Biochemist: The target is a prolyl-tRNA synthetase associated domain-containing protein from Eubacteriales.

Its sequence is: MNMDTEKRVYETLDLLEIKYYKHEHIPVYTIEDADKLEIDLKGMLCKNLFLRNRKGDIHYLIILDENKRLDLKELAKQIGSSSLSFASEYRLFRYLGLAPGSVSPFGLINDKEKEVIVLMDRDIASAEIVNFHPNVNNVTLELSYDDFEKFIRWQKNQYSFVDI

The starting minibinder is: QYQFRRRTTPAQMRYFTRKLREYRRKAQVIARKFRRRMNALLRRLGGRADTPAGKRAIARVEQRNQRAANKLEDEYNPILKEIH

Here is the predicted structure of the unmutated complex.
Amino acid sequence: MNMDTEKRVYETLDLLEIKYYKHEHIPVYTIEDADKLEIDLKGMLCKNLFLRNRKGDIHYLIILDENKRLDLKELAKQIGSSSLSFASEYRLFRYLGLAPGSVSPFGLINDKEKEVIVLMDRDIASAEIVNFHPNVNNVTLELSYDDFEKFIRWQKNQYSFVDI
Amino acid sequence: QYQFRRRTTPAQMRYFTRKLREYRRKAQVIARKFRRRMNALLRRLGGRADTPAGKRAIARVEQRNQRAANKLEDEYNPILKEIH
Repeated sequence: MNMDTEKRVYETLDLLEIKYYKHEHIPVYTIEDADKLEIDLKGMLCKNLFLRNRKGDIHYLIILDENKRLDLKELAKQIGSSSLSFASEYRLFRYLGLAPGSVSPFGLINDKEKEVIVLMDRDIASAEIVNFHPNVNNVTLELSYDDFEKFIRWQKNQYSFVDI
Repeated sequence: QYQFRRRTTPAQMRYFTRKLREYRRKAQVIARKFRRRMNALLRRLGGRADTPAGKRAIARVEQRNQRAANKLEDEYNPILKEIH
């Protein structure tokens, strides 16, 4: 899984005929590290947070602008969930096949049971171009928002917009 | 990943690493107890595991494990946030 996770992202995007631009770079651990790169990234940089409800039987992937702050209590009210918590690294691996530090919506290709609920901050739909890691932190994929939404819809996970 | 490093000094990183190790040790204890209890239950049930009563007994062991895991995750939630 881990050795093939990046390759499976490209295979999936190619199957869907999604155009993307691949930026290879040194591993990036902070926004400050990204700023030091000599790479002209266009579009919105997103953050991806993996959450669970209180019981731990429902999991959410929330996608928002990296510069925005998420209020878990307000999100829980908006979506009608019990209190929300960040999911553990065990849950990240079990449901998305991802290692810590590599949370990405492309991890949805590993969610065969389609259990993860995707929540998209509405502001992301206003971006023409979005950027995400292909499940590794030394590559950034640039693609249109429309193609990104095409990928999300193709995964058949439950998907909705939220207002953060 | 970007957010993790931007918010973290070397001292904070050492603190988070130590706390994550604590979490992992406690999570292993929970996992071992769950495996032990589930294996014992399945041996007692045998073919009755597929009955409604057997399924309820299995669900109770799973729910106990889920509650223990959730409590531990909640205790360490600030640290778990940093691995996203």

All the structures and binding outcomes we discuss are computed predictions, with no experimental measurement behind them.

What happens when the binder takes R7A and Q66H?

Structural biologist: Predicted affinity falls. The pair removes a positive charge from a binder loop and swaps an amide for an imidazole in helix 2. Neither the starting design nor this mutant can be placed reliably on the target, so contacts offer no explanation. We keep the starting design.

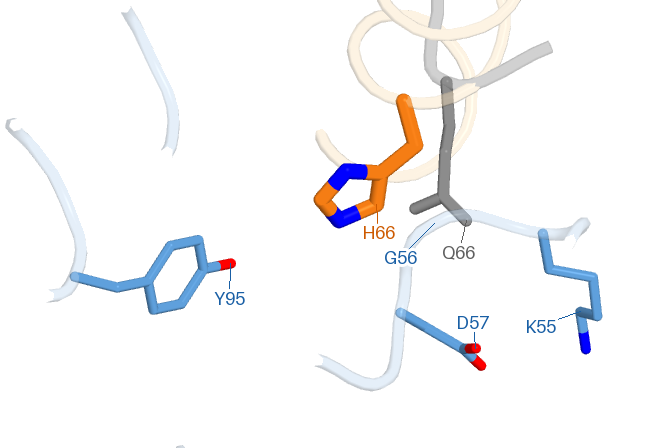
Binder substitution Q66H is shown with target Lys55, Gly56, Asp57 and Tyr95, with the old side chain gray, the new one orange and the target's residues blue. Each close-up shows one of several predicted models, with close polar atoms joined by dashes; the discussion ignores those that don't recur across predictions.

Biochemist: How about R5I with H84E?

Structural biologist: They are expected to reduce affinity. Both sit in binder loops, where a positive arginine becomes a branched hydrocarbon and the terminal histidine becomes an acid. The binding arrangement stays uncertain, and I can't separate their effects.

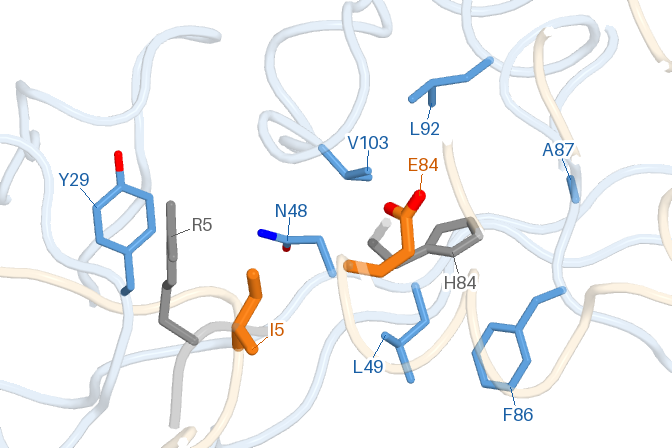
Binder substitutions H84E and R5I are shown with target residues including Tyr29, Leu49 and Phe86.

Biochemist: What does Y2F do alone?

Structural biologist: Predicted affinity is about the same. This binder loop residue keeps its ring and loses its hydroxyl. Without a dependable pose for either version, that says little about what the hydroxyl might do at an interface. The starting design stays.

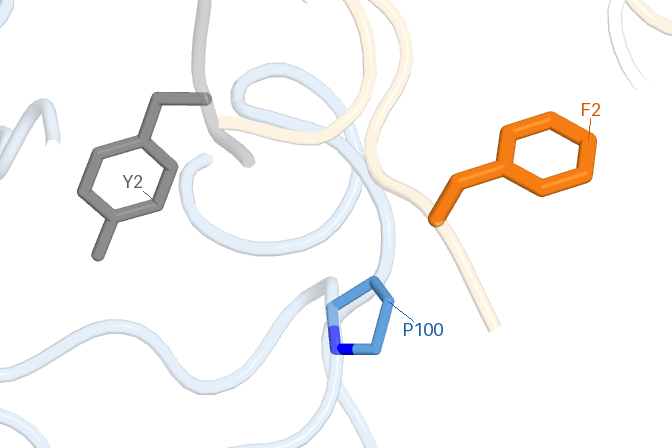
Binder substitution Y2F is shown with target Pro100, the old binder overlaid on the new pose.

Biochemist: And F4M together with R6E?

Structural biologist: They leave predicted binding essentially unchanged. In the binder's N-terminal loop, an aromatic ring becomes a flexible thioether and a nearby charge is reversed. The placement is still unresolved, so I can't tell whether both are neutral or they offset each other. Neither is kept.

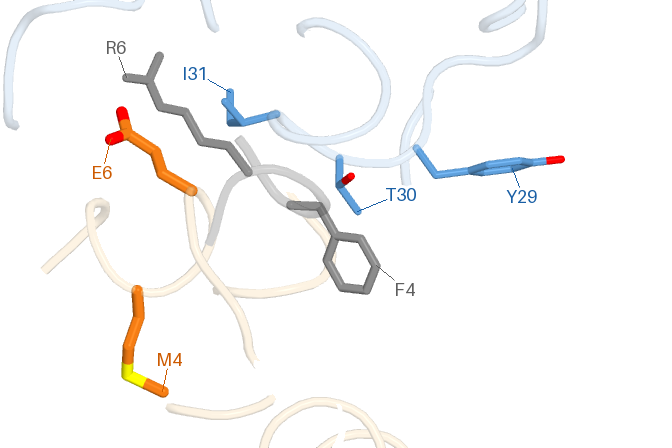
Binder substitutions R6E and F4M are shown with target Tyr29, Thr30 and Ile31.

Biochemist: What about E73W, in helix 2?

Structural biologist: It is predicted to weaken binding. A large aromatic group replaces the binder's carboxylate. The loss belongs to this one substitution, but with no trustworthy pose, either the missing charge or the added bulk could be responsible.

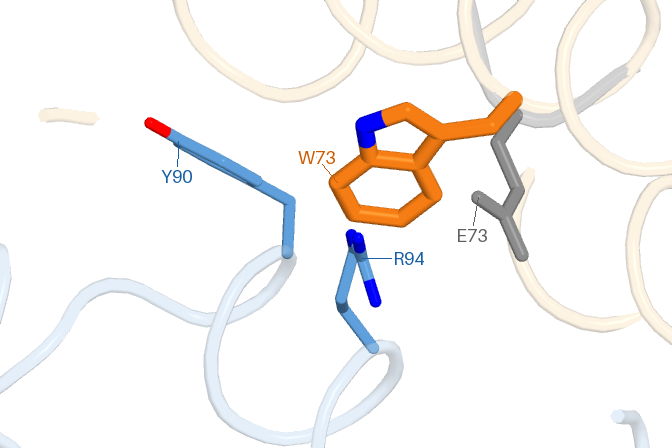
Binder substitution E73W is shown with target Tyr90 and Arg94, the old binder overlaid on the new pose.

Biochemist: How does the mutant with Q66E and K81W fare?

Structural biologist: Its predicted affinity falls below that of the starting design. The binder's helix 2 gains an acid and trades a lysine for a bulky indole, becoming more negative. No clear binding mode emerges to account for the result.

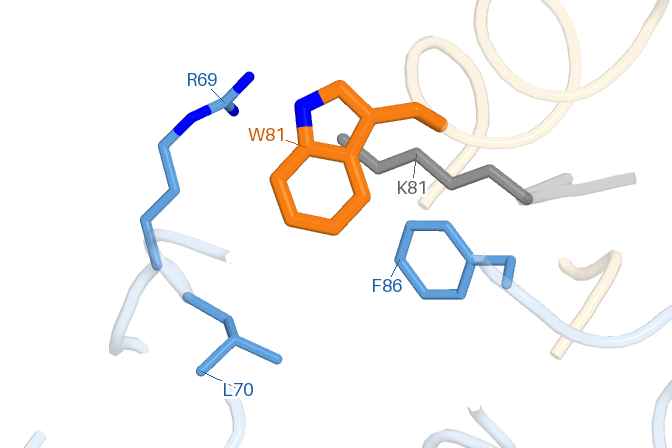
Binder substitution K81W is shown with target Arg69, Leu70 and Phe86.

Biochemist: What comes of Q1S plus E73I?

Structural biologist: The combination is expected to reduce affinity. It shortens the binder's first loop residue and puts a beta-branched hydrocarbon in helix 2. Losing binder Glu73 may be the cost, as with tryptophan, but the pose is uncertain and Q1S could contribute.

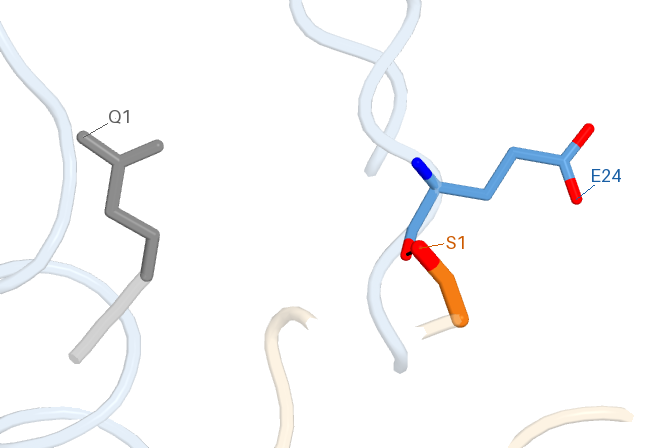
Binder substitution Q1S is shown with target Glu24, the old binder overlaid on the new pose.

Biochemist: And D74A with N77D?

Structural biologist: Predicted affinity drops. In effect, a negative charge moves about one turn along the binder's helix 2. I have no reliable contacts on either side of the comparison to say why that is unfavorable.

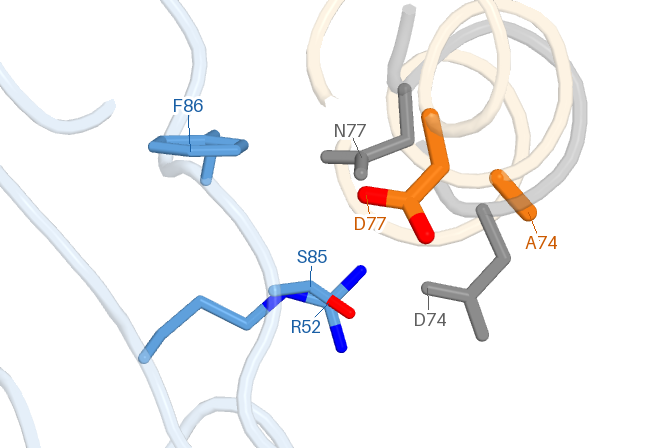
Binder substitutions N77D and D74A are shown with target Arg52, Ser85 and Phe86.

Biochemist: Suppose the binder carries N77F and K81M?

Structural biologist: That is predicted to weaken binding. Polar side chains on neighboring turns of helix 2 become hydrophobic. Such groups generally help when they can be buried against a matching surface, and this mutant finds no well-defined position on the target.

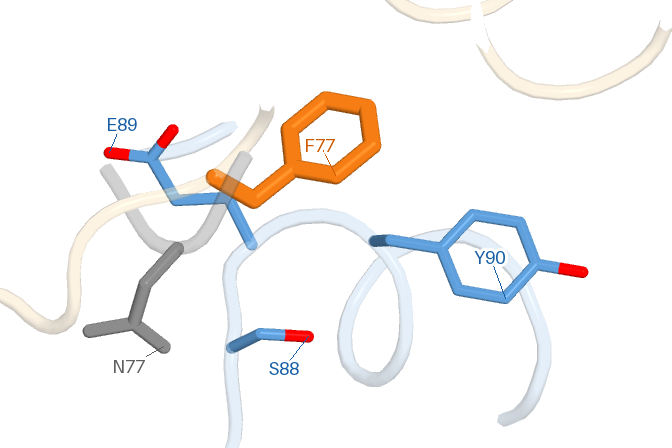
Binder substitution N77F is shown with target Ser88, Glu89 and Tyr90, the old binder overlaid on the new pose.

Biochemist: What do R24M and Q66V do?

Structural biologist: Together they are expected to reduce affinity. The binder loses a charge in helix 1 and an amide in helix 2. Valine is also a poorer helix former than glutamine, though without a settled pose the cause remains open. The starting sequence is still the best design so far.

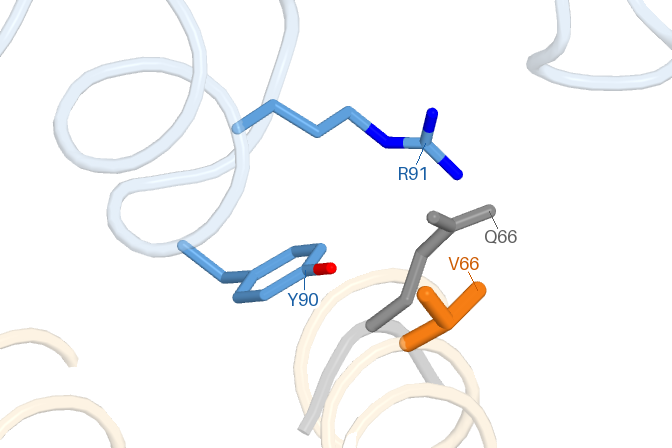
Binder substitution Q66V is shown with target Tyr90 and Arg91, the old binder overlaid on the new pose.

Biochemist: How about A69M with H84Y?

Structural biologist: Predicted affinity rises sharply, and the binder now takes up a well-defined position. Binder Met69, in helix 2, rests against target Tyr90. At the binder's C-terminus, Tyr84 lies against target Leu49 and Phe86, while its backbone hydrogen-bonds to target Lys47.

Methionine reaches farther than alanine, and tyrosine offers a larger ring than histidine, so I infer that they anchor the binder on separate hydrophobic patches. Neither can take the credit alone. Both are carried forward in the best design so far.

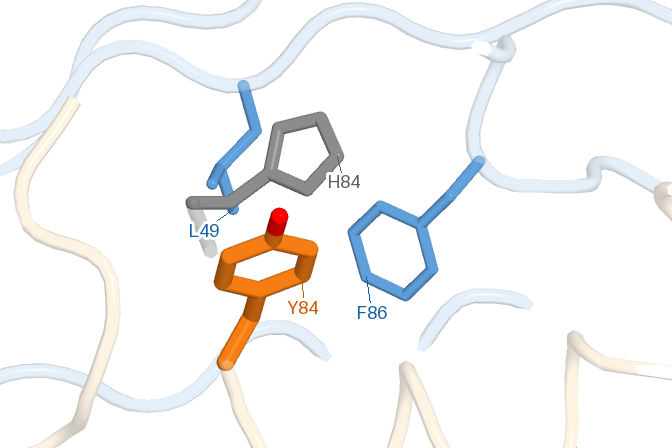
Binder substitution H84Y is shown with target Leu49 and Phe86, the old binder overlaid on the new pose.

Biochemist: On that background, what does Q66N do?

Structural biologist: It is predicted to strengthen binding. Binder Gln66, in helix 2, hydrogen-bonds to the backbone of target Lys55. Asparagine keeps that bond and adds one to target Arg91. Nearby, binder Asn70 gains a hydrogen bond to target Arg52, and binder Glu73 now packs against that same arginine.

The amide is the same but one methylene closer to the helix, which probably suits the spacing of this polar patch. Histidine, glutamate and valine came with other substitutions in poorly placed binders, so they aren't clean comparisons. Q66N joins the best design so far.

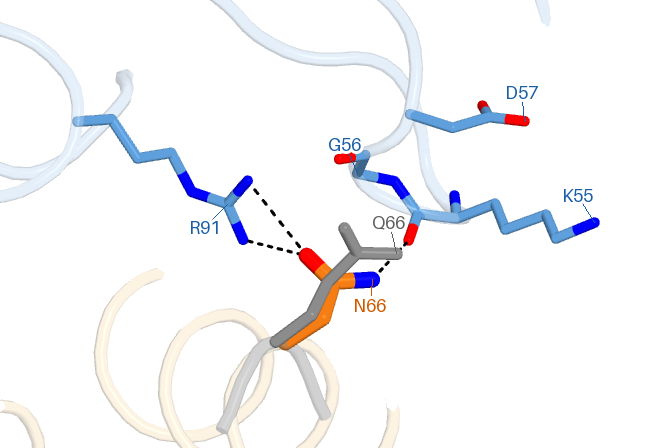
Binder substitution Q66N is shown with target Lys55, Gly56, Asp57 and Arg91.

Biochemist: What happens with Q1N and E73S?

Structural biologist: Predicted affinity falls steeply, and the binder no longer has a reliable placement. Beforehand, binder Glu73 forms salt bridges with target Arg52 and Arg91, hydrogen-bonds to the side chain and backbone of target Ser88, and touches target Ala87. Binder Gln1 hydrogen-bonds to the backbone of target Asn131 and sits against target Phe132 and His133.

Serine is short and uncharged, so it cannot replace those salt bridges. That seems a likely cause, although shortening binder Gln1 may matter too. Neither substitution is kept.

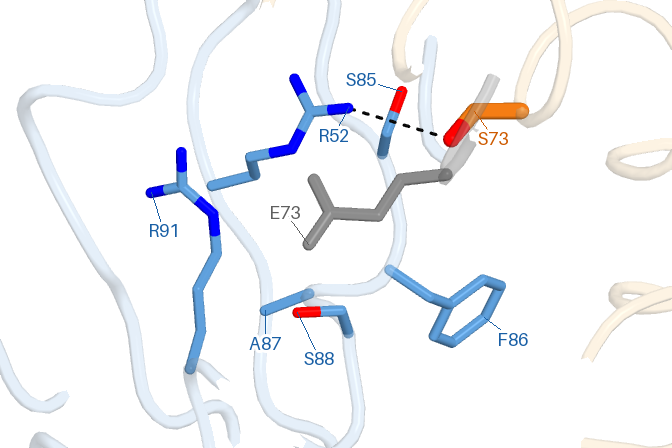
Binder substitution E73S is shown with target residues including Arg52, Ala87, Ser88 and Arg91.

Biochemist: And M69H combined with N70Y?

Structural biologist: This pair in helix 2 is expected to reduce affinity greatly. Binder Met69 touches target Ser88 and Tyr90 in the best design so far, whereas histidine retains only Tyr90. Binder Asn70 hydrogen-bonds to target Arg52, Arg91 and the backbone of Lys55. Tyrosine still leans on target Arg52, but its hydrogen bonds go to target Arg54 instead.

Contacts shift elsewhere too. Binder Gln3 loses its backbone bond to target Tyr29, and binder Ala31 leaves target Tyr90, which gains a hydrogen bond from binder Asn66. My inference is that the large ring disrupts a network suited to a compact amide, and the new contacts don't compensate, though M69H may share the blame. The binder keeps Met69 and Asn70.

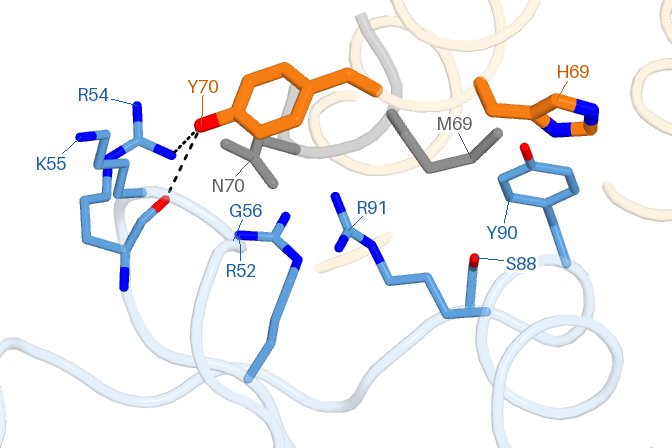
Binder substitutions N70Y and M69H are shown with target residues including Arg52, Arg54, Tyr90 and Arg91.

Biochemist: What about E73R by itself?

Structural biologist: It is predicted to weaken binding severely, and the pose becomes uncertain. The binder's glutamate pairs with target Arg52 and Arg91, so an arginine would bring positive charge to an already positive site. Tryptophan, isoleucine, serine and arginine at this position all accompany lower predicted affinity, which suggests the missing carboxylate is the common problem. Binder Glu73 stays.

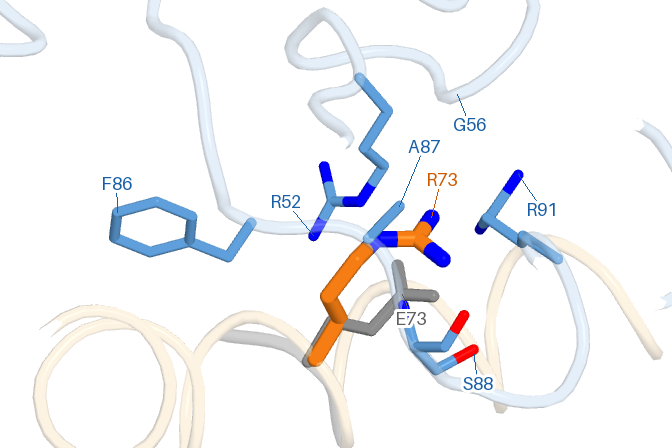
Binder substitution E73R is shown with target residues including Arg52, Ser88 and Arg91, the mutant overlaid on the earlier design's pose.

Biochemist: How do Y2N and N77H fare?

Structural biologist: Predicted affinity falls. In the binder's loop, Tyr2 covers target Val28, Thr30, Ile31 and Ala34, while the smaller asparagine touches only target Gly101. In helix 2, binder Asn77 sits against target Ser85 and hydrogen-bonds to the backbone of target Phe86. Histidine touches both but lacks that bond.

Hydrogen bonds also disappear between binder Gln3, Asp74 and Tyr84 and target Tyr29, Ser85 and Lys47, respectively. Either reduced loop packing or a poorer fit along the helix could explain the loss. The best design so far is unchanged.

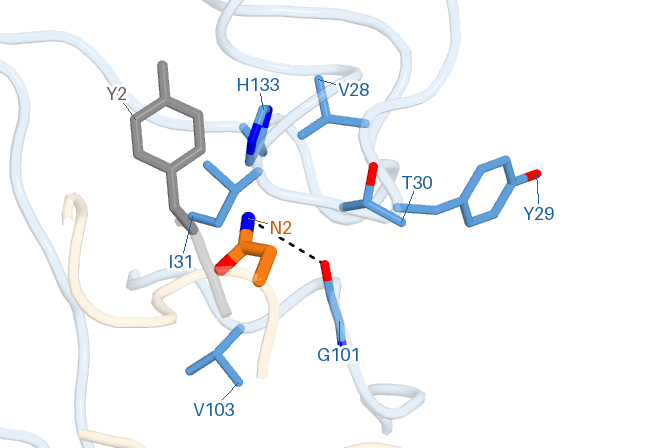
Binder substitution Y2N is shown with target residues including Val28, Thr30, Ile31 and Gly101.

Biochemist: What do R7G and L80M do?

Structural biologist: They are expected to enhance affinity. Binder Arg7, in the loop, only grazes target Glu32, whereas glycine hydrogen-bonds to it through the backbone. In helix 2, binder Met80 lies against target Phe86, as leucine does. Binder Gln3 gains packing against target Thr30 and loses its backbone bond to target Tyr29, so that bond appears dispensable.

Glycine may allow a loop conformation that is harder for arginine or alanine to adopt, and flexible methionine may fit the aromatic ring better. Their contributions can't be separated, and both are kept.

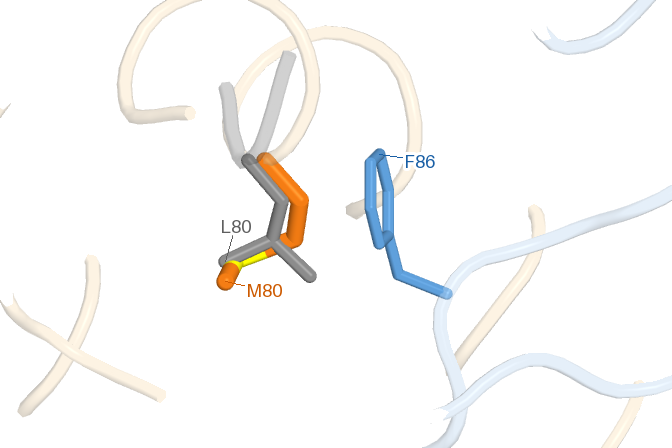
Binder substitution L80M is shown with target Phe86.

Biochemist: Which design comes out best overall?

Structural biologist: The one carrying R7G, Q66N, A69M, L80M and H84Y. Its predicted affinity is far above that of the start, and its interface is modelled with confidence.

Its sequence is: QYQFRRGTTPAQMRYFTRKLREYRRKAQVIARKFRRRMNALLRRLGGRADTPAGKRAIARVEQRNNRAMNKLEDEYNPIMKEIY

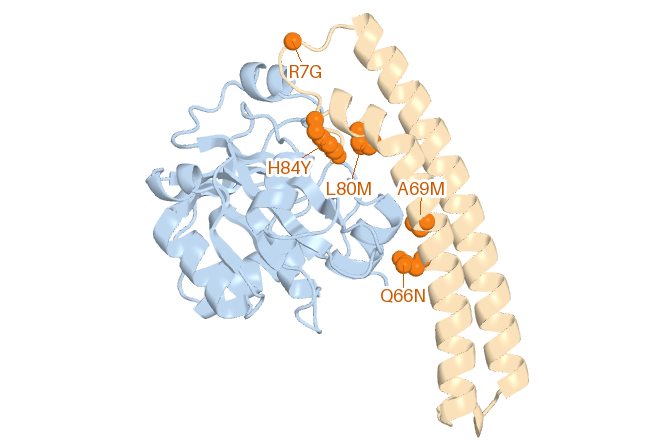
The whole final complex is shown with the target pale blue, the binder pale orange and the side chains that differ from the start as orange spheres.

Biochemist: So what does this target want from a binder?

Structural biologist: The predictions favor a helix with a polar center and hydrophobic contacts on either side. The clearest preference is for binder Glu73, whose carboxylate engages target Arg52, Arg91 and Ser88. Around it, short amides at binder positions 66, 70 and 77 hydrogen-bond to the target's arginines or backbone, though only Asn66 is supported by a lone substitution. Binder Asp74 adds a salt bridge to target Arg52.

On the flanks, the models favor binder Met69 against target Tyr90, binder Met80 against target Phe86, and aromatic binder Tyr84 against target Leu49 and Phe86, all on evidence from paired substitutions. The binder's loop contributes backbone hydrogen bonds, from Phe4 to target Tyr29 and Ile31 and from Gly7 to target Glu32. Binder Arg6 and Arg24 pair with target Asp35 and Glu89, respectively.

The predictions argue against removing or reversing the charge at binder position 73. More tentatively, they disfavor rings in place of binder Asn70 or Asn77, and a small polar residue in place of binder Tyr2. They favor keeping the center compact and acidic, with the larger nonpolar side chains placed against the target's aromatic patches.